The target is glucose 1-dehydrogenase from a bacterium of the FCB group: MRLKDKVAIITGGGTGIGAATARLFAAEGARICVFGRRPEPLQTVVASIRADGGEALAVTGNVSDTADGQRLVDETLQAYDRVDILVSSAGTATLMKAVDTTDELWNSIIDTNLTGTFRIIRAVLPVMSAQQSGCVINVSSVLGQSGMKHTAAYSASKAGIDQLTRVLALEYASVGIRVNAVAPGWVDTPMTESVQAHDRMYAMLKDRHPLGRFGTPEEVAHAILYLSSAEAAWVTGTILSVDGGWTAQ

The starting design is a 69-residue minibinder: SMTYAELQAEVKKLDEEVYSKIYAKIDALEDEDKDAEIPDLVLFTISAADETDDPLTLLRDAHDVAMDV

Predicted complex (target, then binder):
Amino acid sequence: MRLKDKVAIITGGGTGIGAATARLFAAEGARICVFGRRPEPLQTVVASIRADGGEALAVTGNVSDTADGQRLVDETLQAYDRVDILVSSAGTATLMKAVDTTDELWNSIIDTNLTGTFRIIRAVLPVMSAQQSGCVINVSSVLGQSGMKHTAAYSASKAGIDQLTRVLALEYASVGIRVNAVAPGWVDTPMTESVQAHDRMYAMLKDRHPLGRFGTPEEVAHAILYLSSAEAAWVTGTILSVDGGWTAQ
Amino acid sequence: SMTYAELQAEVKKLDEEVYSKIYAKIDALEDEDKDAEIPDLVLFTISAADETDDPLTLLRDAHDVAMDV
């Protein structure tokens, strides 16, 4: 058990990479708090962890709300007495031509992805500083370092997460806090099934990856596990690409 | 307000409608044109579906951009 007796908060923990990370961390001995806006997906994750004999709880809230972030930390401390790991996986996404991206849409994406990530980190840093230990893993994207048309607000938010990761790694190293990010490429979701029925499209999408396929949320979760583990004790300030070779080409 | 299960069912229905129209555009492309931006839109949409709180809006926006490019 690589995370025995560790307490982990996972924002965006009800779906995708966040949910896979919550399940993997619990299987590795961590006690889990999952956080997100919709209670039903969070409860599904909590139930599956508990069914496997793990410990988990859910806190419903919005990463972009400072009071919700403080309540998340307070409830985690009340249940588990510490916070060892924060995984910031909450986010939102849109596709929009730059000229059609209104101030409202731009601000909404930045507020959730970038500002929300910062707000939750800011809420846990006093706890981790008092412990003289902690580990923060931000879920960025290949789009933090590579471009794609129609993703201006989303990609800007992920590039911001990458630089925020570096700054916080430097600022908090002296108190034993490591801060890293993963930059996932294109992962499978239930929507991949729709595309698989169309041989030409599916072949095109797979062929664009050097490793010839999509990744899975579980494959990204294993990278997050490594960065959270004692085996990564010398790793801080890195943006780890988990993308089947996408950004190397 | 929609339950999570109802949301997933609507996402699946809309996903099938959106991609059928996108596939028609792909089938009309020459092989060299397959590096065009429509495959990128599909990659982003598939991967972002579990990240976003509003997958129905994501799918509608993806369709609108794909048809306008």
């Amino acid at each position: 058990m690589r995370l025995k007796d560790k307490v982990a908060i996972i924002t965006g923990g009800g779906t995708g990479i966040g949910a896979a990370t919550a399940r993997l961390f619990a299987a590795e001995g961590a006690r889990i708090c999952v956080f997100g806006r919709r209670p039903e997906p969070l409860q599904t994750v909590v139930a599956s962890i508990r069914a496997d004999g793990g410990e988990a709880l859910a806190v419903t809230g919005n990463v972009s709300d400072t009071a919700d972030g403080q309540r998340l930390v307070d409830e985690t401390l009340q249940a588990y007495d510490r916070v060892d790991i924060l995984v910031s996986s909450a986010g939102t996404a849109t596709l929009m031509k730059a000229v059609d991206t209104t101030d409202e849409l731009w601000n909404s994406i930045i507020d959730t992805n970038l500002t929300g990530t910062f707000r939750i980190i800011r809420a846990v840093l006093p706890v981790m500083s008092a412990q003289q230990s902690g580990c923060v893993i931000n879920v960025s994207s290949v789009l933090g370092q590579s471009g794609m048309k129609h993703t201006a607000a989303y990609s800007a938010s992920k590039a911001g997460i990458d630089q925020l990761t570096r700054v916080l790694a430097l600022e908090y190293a002296s108190v034993g806090i490591r801060v890293n990010a993963v930059a996932p490429g294109w992962v499978d979701t239930p929507m991949t099934e729709s595309v698989q029925a169309h041989d030409r499209m599916y072949a095109m999408l797979k062929d664009r990856h050097p490793l010839g396929r999509f990744g899975t949320p579980e494959e990204v979760a294993h990278a997050i596990l490594y960065l959270s583990s004692a085996e990564a004790a010398w790793v801080t300030g890195t943006i780890l690409s988990v993308d089947g070779g996408w950004t190397a080409q | 307000s929609m339950t999570y299960a109802e949301l997933q069912a609507e996402v699946k229905k809309l996903d099938e409608e959106v991609y059928s129209k996108i596939y028609a555009k792909i089938d009309a492309l020459e092989d060299e044109d397959k590096d065009a931006e429509i495959p990128d839109l599909v990659l982003f949409t598939i991967s972002a579906a579990d990240e976003t709180d509003d997958p129905l809006t994501l799918l509608r926006d993806a369709h609108d951009v794909a048809m306008d490019v």

The binder's second helix lies along a largely nonpolar surface that includes the target's L95, M148, W186 and F214. Its first helix meets the target around S194 to M201, and its third sits beside T94, K97 and H150. All structures and effects on binding here are computed estimates, untested by experiment. Each mutant is made from and compared with the template, the best design so far.

## F44Q

Is F44Q expected to increase affinity? No, a large decrease is expected. The binder's F44, in helix 2, nestles among the target's A93, L95, L143, M148, T151, Y154 and W186. The mutant cannot be placed reliably, probably because a polar amide is a poor substitute for a ring in this hydrophobic pocket.

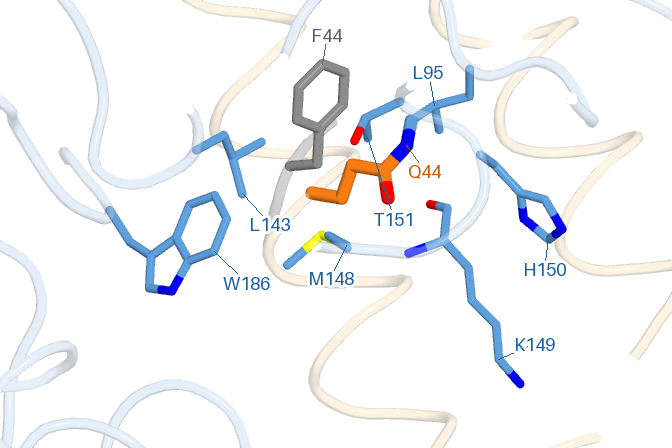
F44Q, with the old side chain in gray, the new in orange, and target residues including L95, M148 and W186 in blue. The close-ups each come from a single predicted structure, whose polar contacts are dashed; the text goes by what most predictions agree on, which may be fewer bonds.

## V65L

How does V65L alter the interaction? It is predicted to enhance it. In helix 3, valine touches only the target's H150, whereas leucine also reaches L95 and K97. That longer reach seems to outweigh a lost contact between binder Y23 and target V195. This mutant becomes the template.

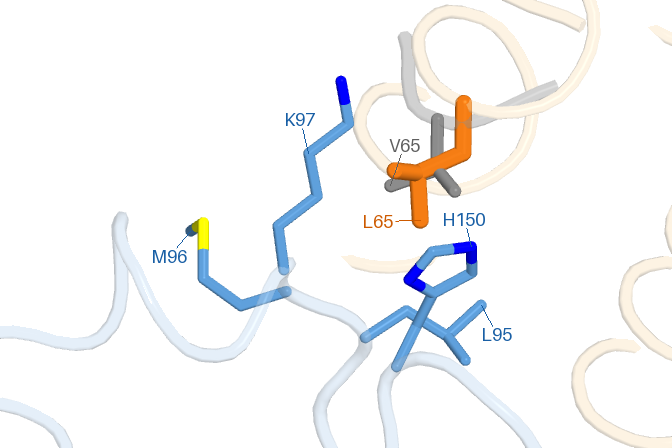
V65L beside the target's L95, M96, K97 and H150.

## L65F

Is L65F likely to reinforce the interaction? No, it is predicted to undermine it severely. Leucine fits against the target's L95, K97 and H150, but phenylalanine yields no dependable complex. Its rigid ring may be too bulky here.

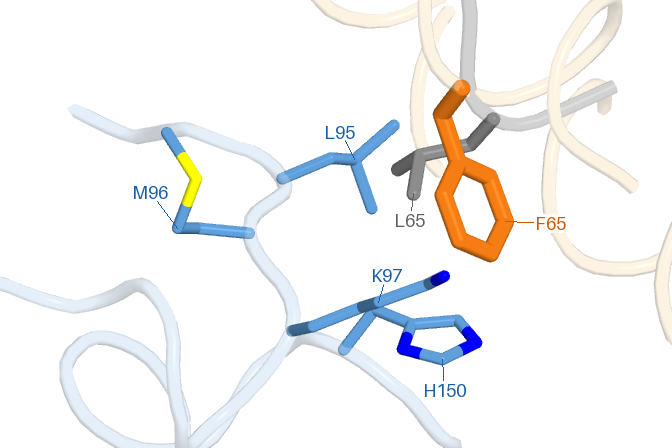
L65F beside the target's L95, K97 and H150.

## L41E

Does L41E mean tighter, looser or unchanged binding? Much looser, by prediction. The binder's L41, in helix 2, rests on the target's L95. Glutamate leaves the binding mode unresolved, plausibly because it presses a charge against a nonpolar side chain.

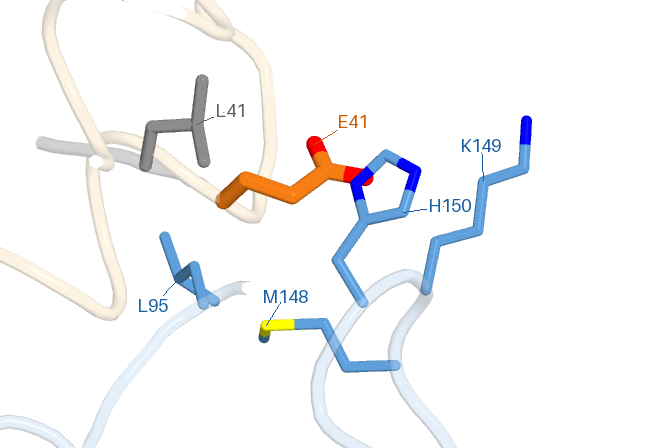
L41E near the target's L95, M148 and H150.

## D40W and D53W

What do D40W and D53W do to binding? Together they greatly weaken predicted binding. D40, in helix 2, touches the target's M148 and forms a salt bridge with R208. D53, in the following loop, pairs with the target's R37. Tryptophan adds bulk and can make neither bridge, but the mutant has no trustworthy structure and the two effects cannot be separated.

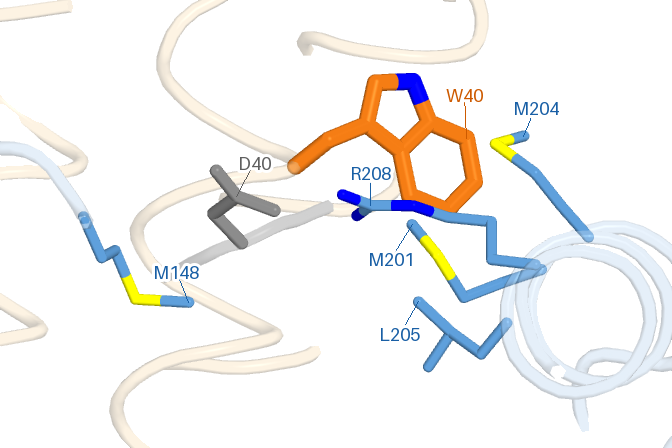
D40W laid onto the template's pose, near the target's M148 and R208.

## Y23R and D40Q

Are Y23R and D40Q expected to raise affinity? No, a decrease is expected. In helix 1, arginine keeps tyrosine's contact with the target's H198 but loses M201. Q40 still touches the target's M148 but gives up the R208 salt bridge. Either loss could matter, and new backbone hydrogen bonds involving the target's R200 and R208 apparently do not compensate.

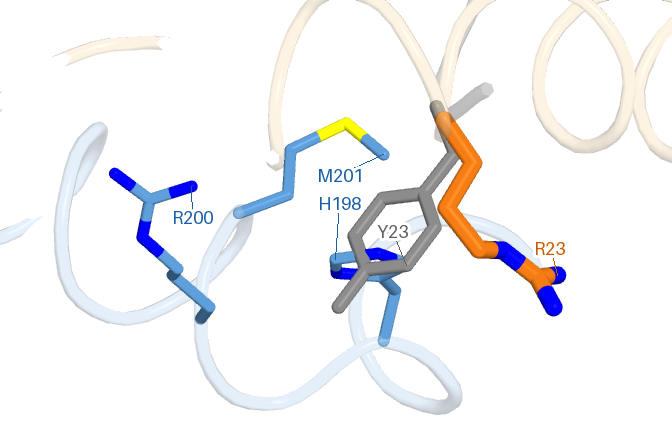
Y23R with the target's H198, R200 and M201.

## S47D

How does S47D change the interaction? The modeled interaction is diminished. S47, in helix 2, lies against the target's W186 and hydrogen bonds to the backbone of V187. Aspartate's placement is uncertain, but it is larger, charged and unable to donate a hydrogen bond as serine can, which may explain the decline.

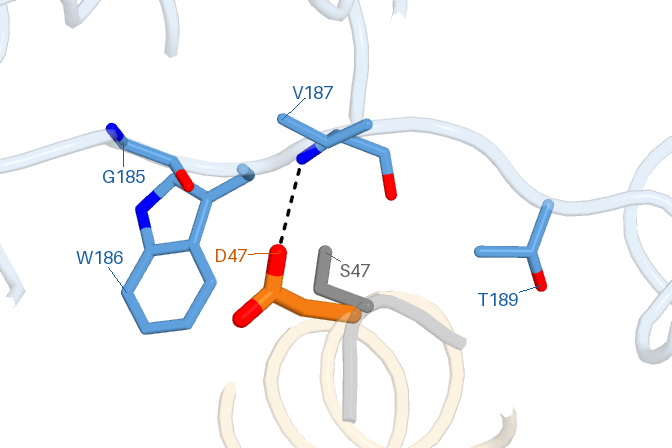
S47D by the target's W186, V187 and T189.

## L58K

Is the interaction likely to be reinforced by L58K? No, it is expected to be badly undermined. L58, in helix 3, covers the target's T94 and L95. No convincing complex emerges with lysine, whose charge would probably be costly to shield from water here.

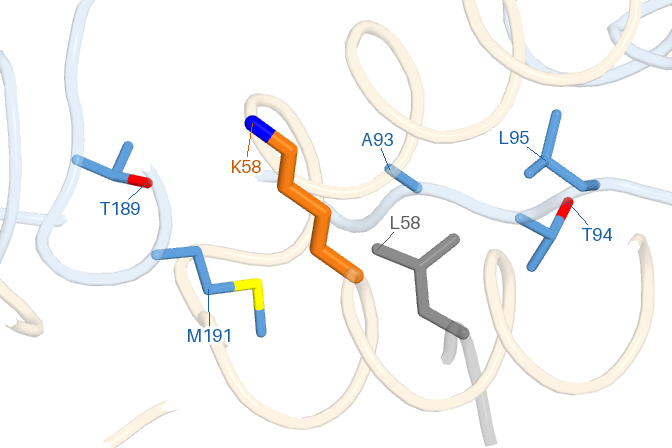
L58K overlaid on the template's pose, near the target's T94 and L95.

## I46N

What is the verdict on I46N? Predicted binding is far looser. In helix 2, I46 sits against the target's T192, V195 and F214 and makes a backbone hydrogen bond with T189. The mutant has no clear placement, suggesting that polar asparagine cannot replace this nonpolar packing.

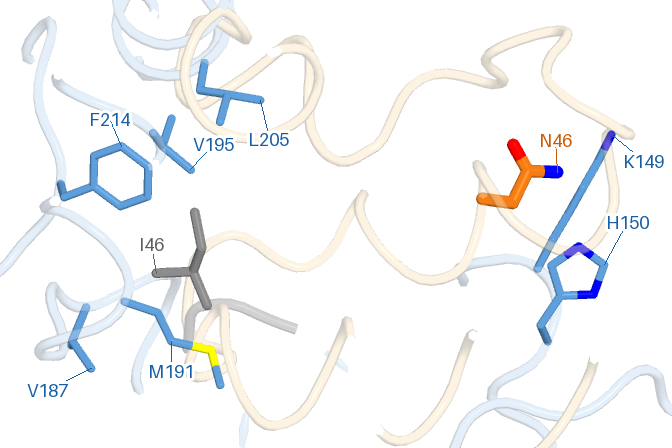
I46N laid onto the template's pose, with the target's M191, V195 and F214.

## F44I

What does F44I do to binding? It sharply weakens computed binding. Isoleucine is still hydrophobic, yet like glutamine it gives no reliable fit. The pocket lined by the target's L95, L143, Y154 and W186 seems to need phenylalanine's size and flat shape as well.

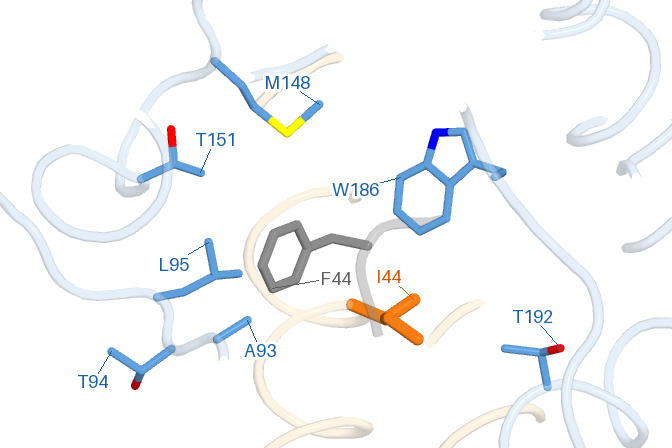
F44I among the target's L95, M148, T151 and W186.

## E37S

Is E37S expected to increase affinity? No, it is expected to lower it. E37, early in helix 2, packs against the target's K149, forms a salt bridge with it and hydrogen bonds to H150. Serine manages only a hydrogen bond to K149, so glutamate's charge and length probably both help.

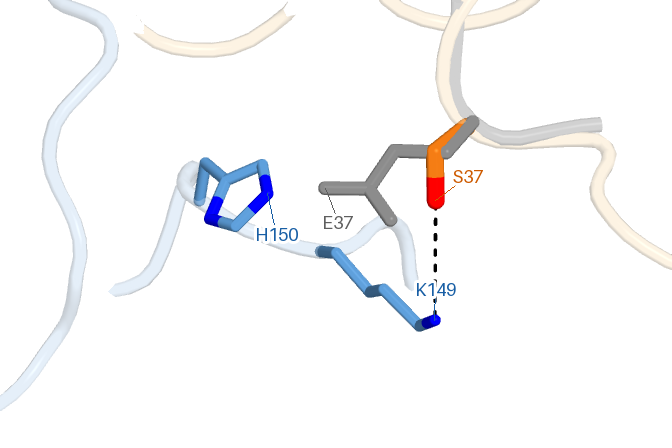
E37S facing the target's K149 and H150.

## L65P

How does L65P affect the interaction? The predicted interaction is greatly diminished. Leucine's packing against the target's L95, K97 and H150 gives way to a poorly defined complex. Proline has less reach and lacks a backbone amide hydrogen, so it may also distort helix 3.

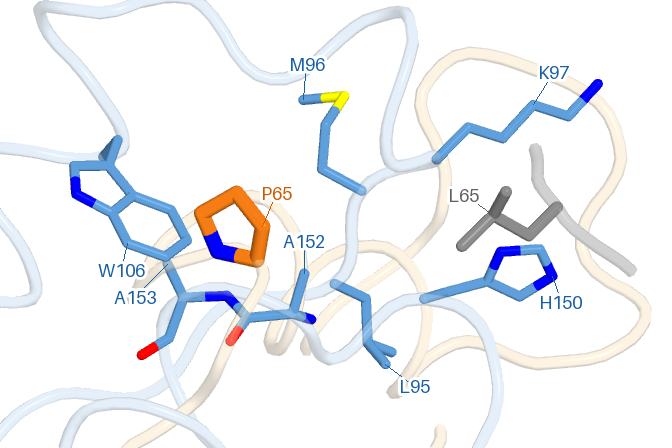
L65P superimposed on the template's pose, near the target's L95, K97 and H150.

## A36D and L65N

Are A36D and L65N likely to reinforce the interaction? No, a large loss is predicted. A36, in helix 2, only grazes the target's R208, while L65 lies against its L95, K97 and H150. The mutant's contacts cannot be trusted. Losing leucine is a plausible cause, though neither mutation is tried alone.

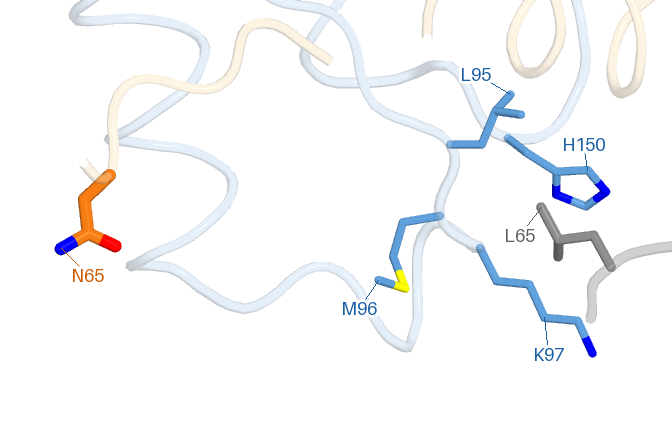
L65N laid onto the template's pose, beside the target's L95, K97 and H150.

## D15A

Is binding tighter, looser or the same with D15A? Much tighter, according to the prediction. D15, in helix 1, touches the target's M191 and hydrogen bonds to S194. Alanine keeps only the M191 contact, while binder A49 gains contact with target T189, and binder D53 with target T92. Removing a charge beside methionine may be worth more than the hydrogen bond. This mutant becomes the template.

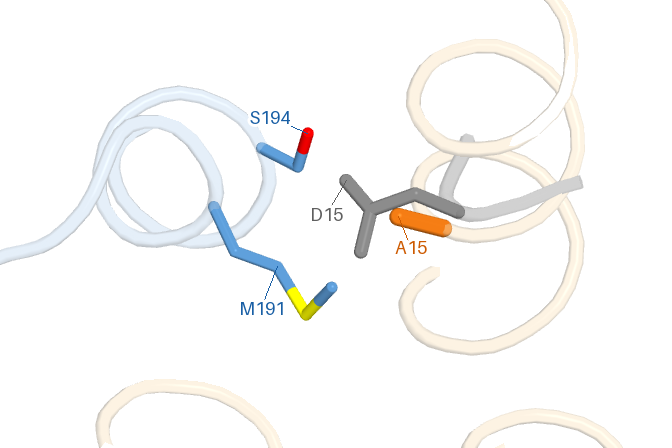
D15A next to the target's M191 and S194.

## P39L and D61Q

What do P39L and D61Q do to binding? They are predicted to strengthen it. In helix 2, proline touches the target's M204, whereas leucine also reaches M201, L205 and R208. In helix 3, aspartate hardly meets the target, but glutamine rests on its L95 and hydrogen bonds to T94 and the L95 backbone. Either change could account for the gain, and both enter the template.

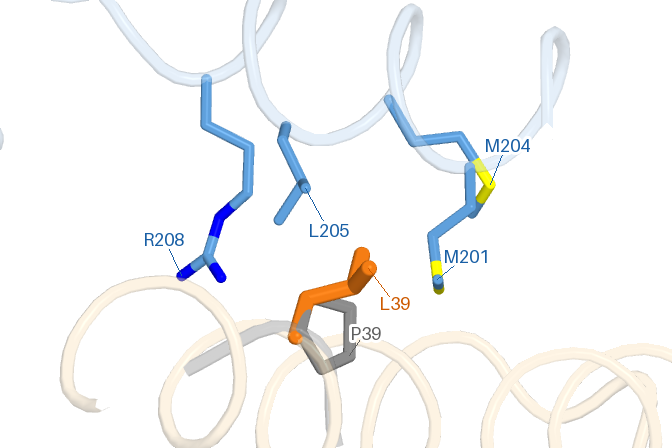
P39L with the target's M201, M204, L205 and R208.

## Y19H and A48Y

Are Y19H and A48Y expected to increase affinity? No, a drop is expected. In helix 1, histidine gains a hydrogen bond to the target's S194 but loses contact with M191. In helix 2, alanine merely brushes the target's A93, while tyrosine packs against A93, Y154 and W186 and hydrogen bonds to S141 and Y154. However, the binder's F44, A49 and D50 each lose contacts, hinting that helix 2 shifts. The contacts do not settle which mutation is responsible.

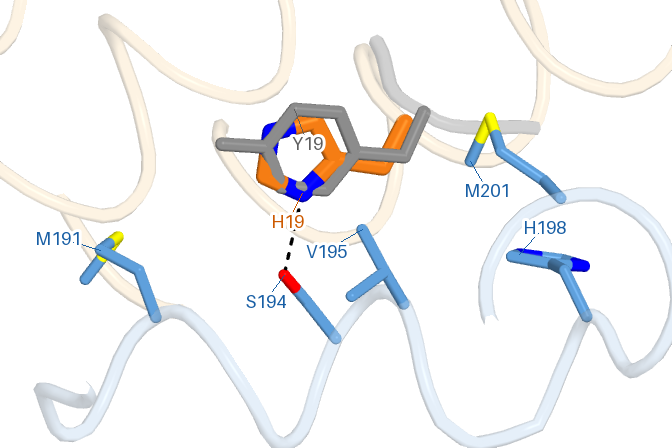
Y19H near the target's M191, S194 and V195.

## A49K

How does A49K alter the interaction? The computed interaction is strongly diminished. A49, in helix 2, tucks against the target's T189 and M191. Lysine produces no credible arrangement, perhaps because a long, charged side chain has no room there.

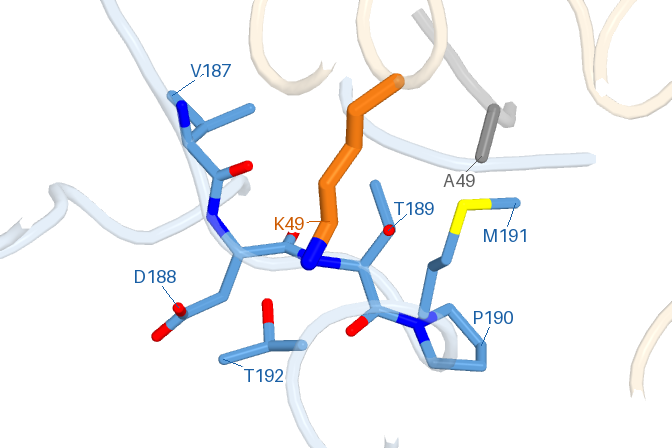
A49K overlaid on the template's pose, by the target's T189, P190 and M191.

## What does this target want from a binder?

The best design carries D15A, P39L, D61Q and V65L, and is predicted to bind far better than the start, with a confidently modeled interface: SMTYAELQAEVKKLAEEVYSKIYAKIDALEDEDKDAEILDLVLFTISAADETDDPLTLLRQAHDLAMDV

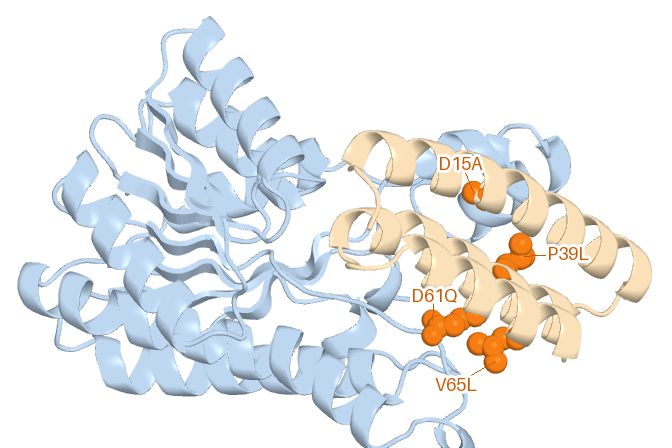
The final complex, with the target in pale blue, the binder in pale orange and the mutated side chains as orange spheres.

The predictions favor a hydrophobic core on the binder's second helix: phenylalanine at 44, leucine at 41 and isoleucine at 46. They also favor leucines at 58 and 65 around the target's L95, and small residues nearby, with alanine at 15 and 49 and serine at 47. Leucine at 39 and glutamine at 61 are favored as a pair.

Around this core, acidic binder residues at 37, 40 and 53 match the target's K149, R208 and R37, though only position 37 is varied alone. The predictions argue against charged or polar replacements in the core, a charge beside the target's M191, isoleucine at binder position 44, and phenylalanine or proline at 65.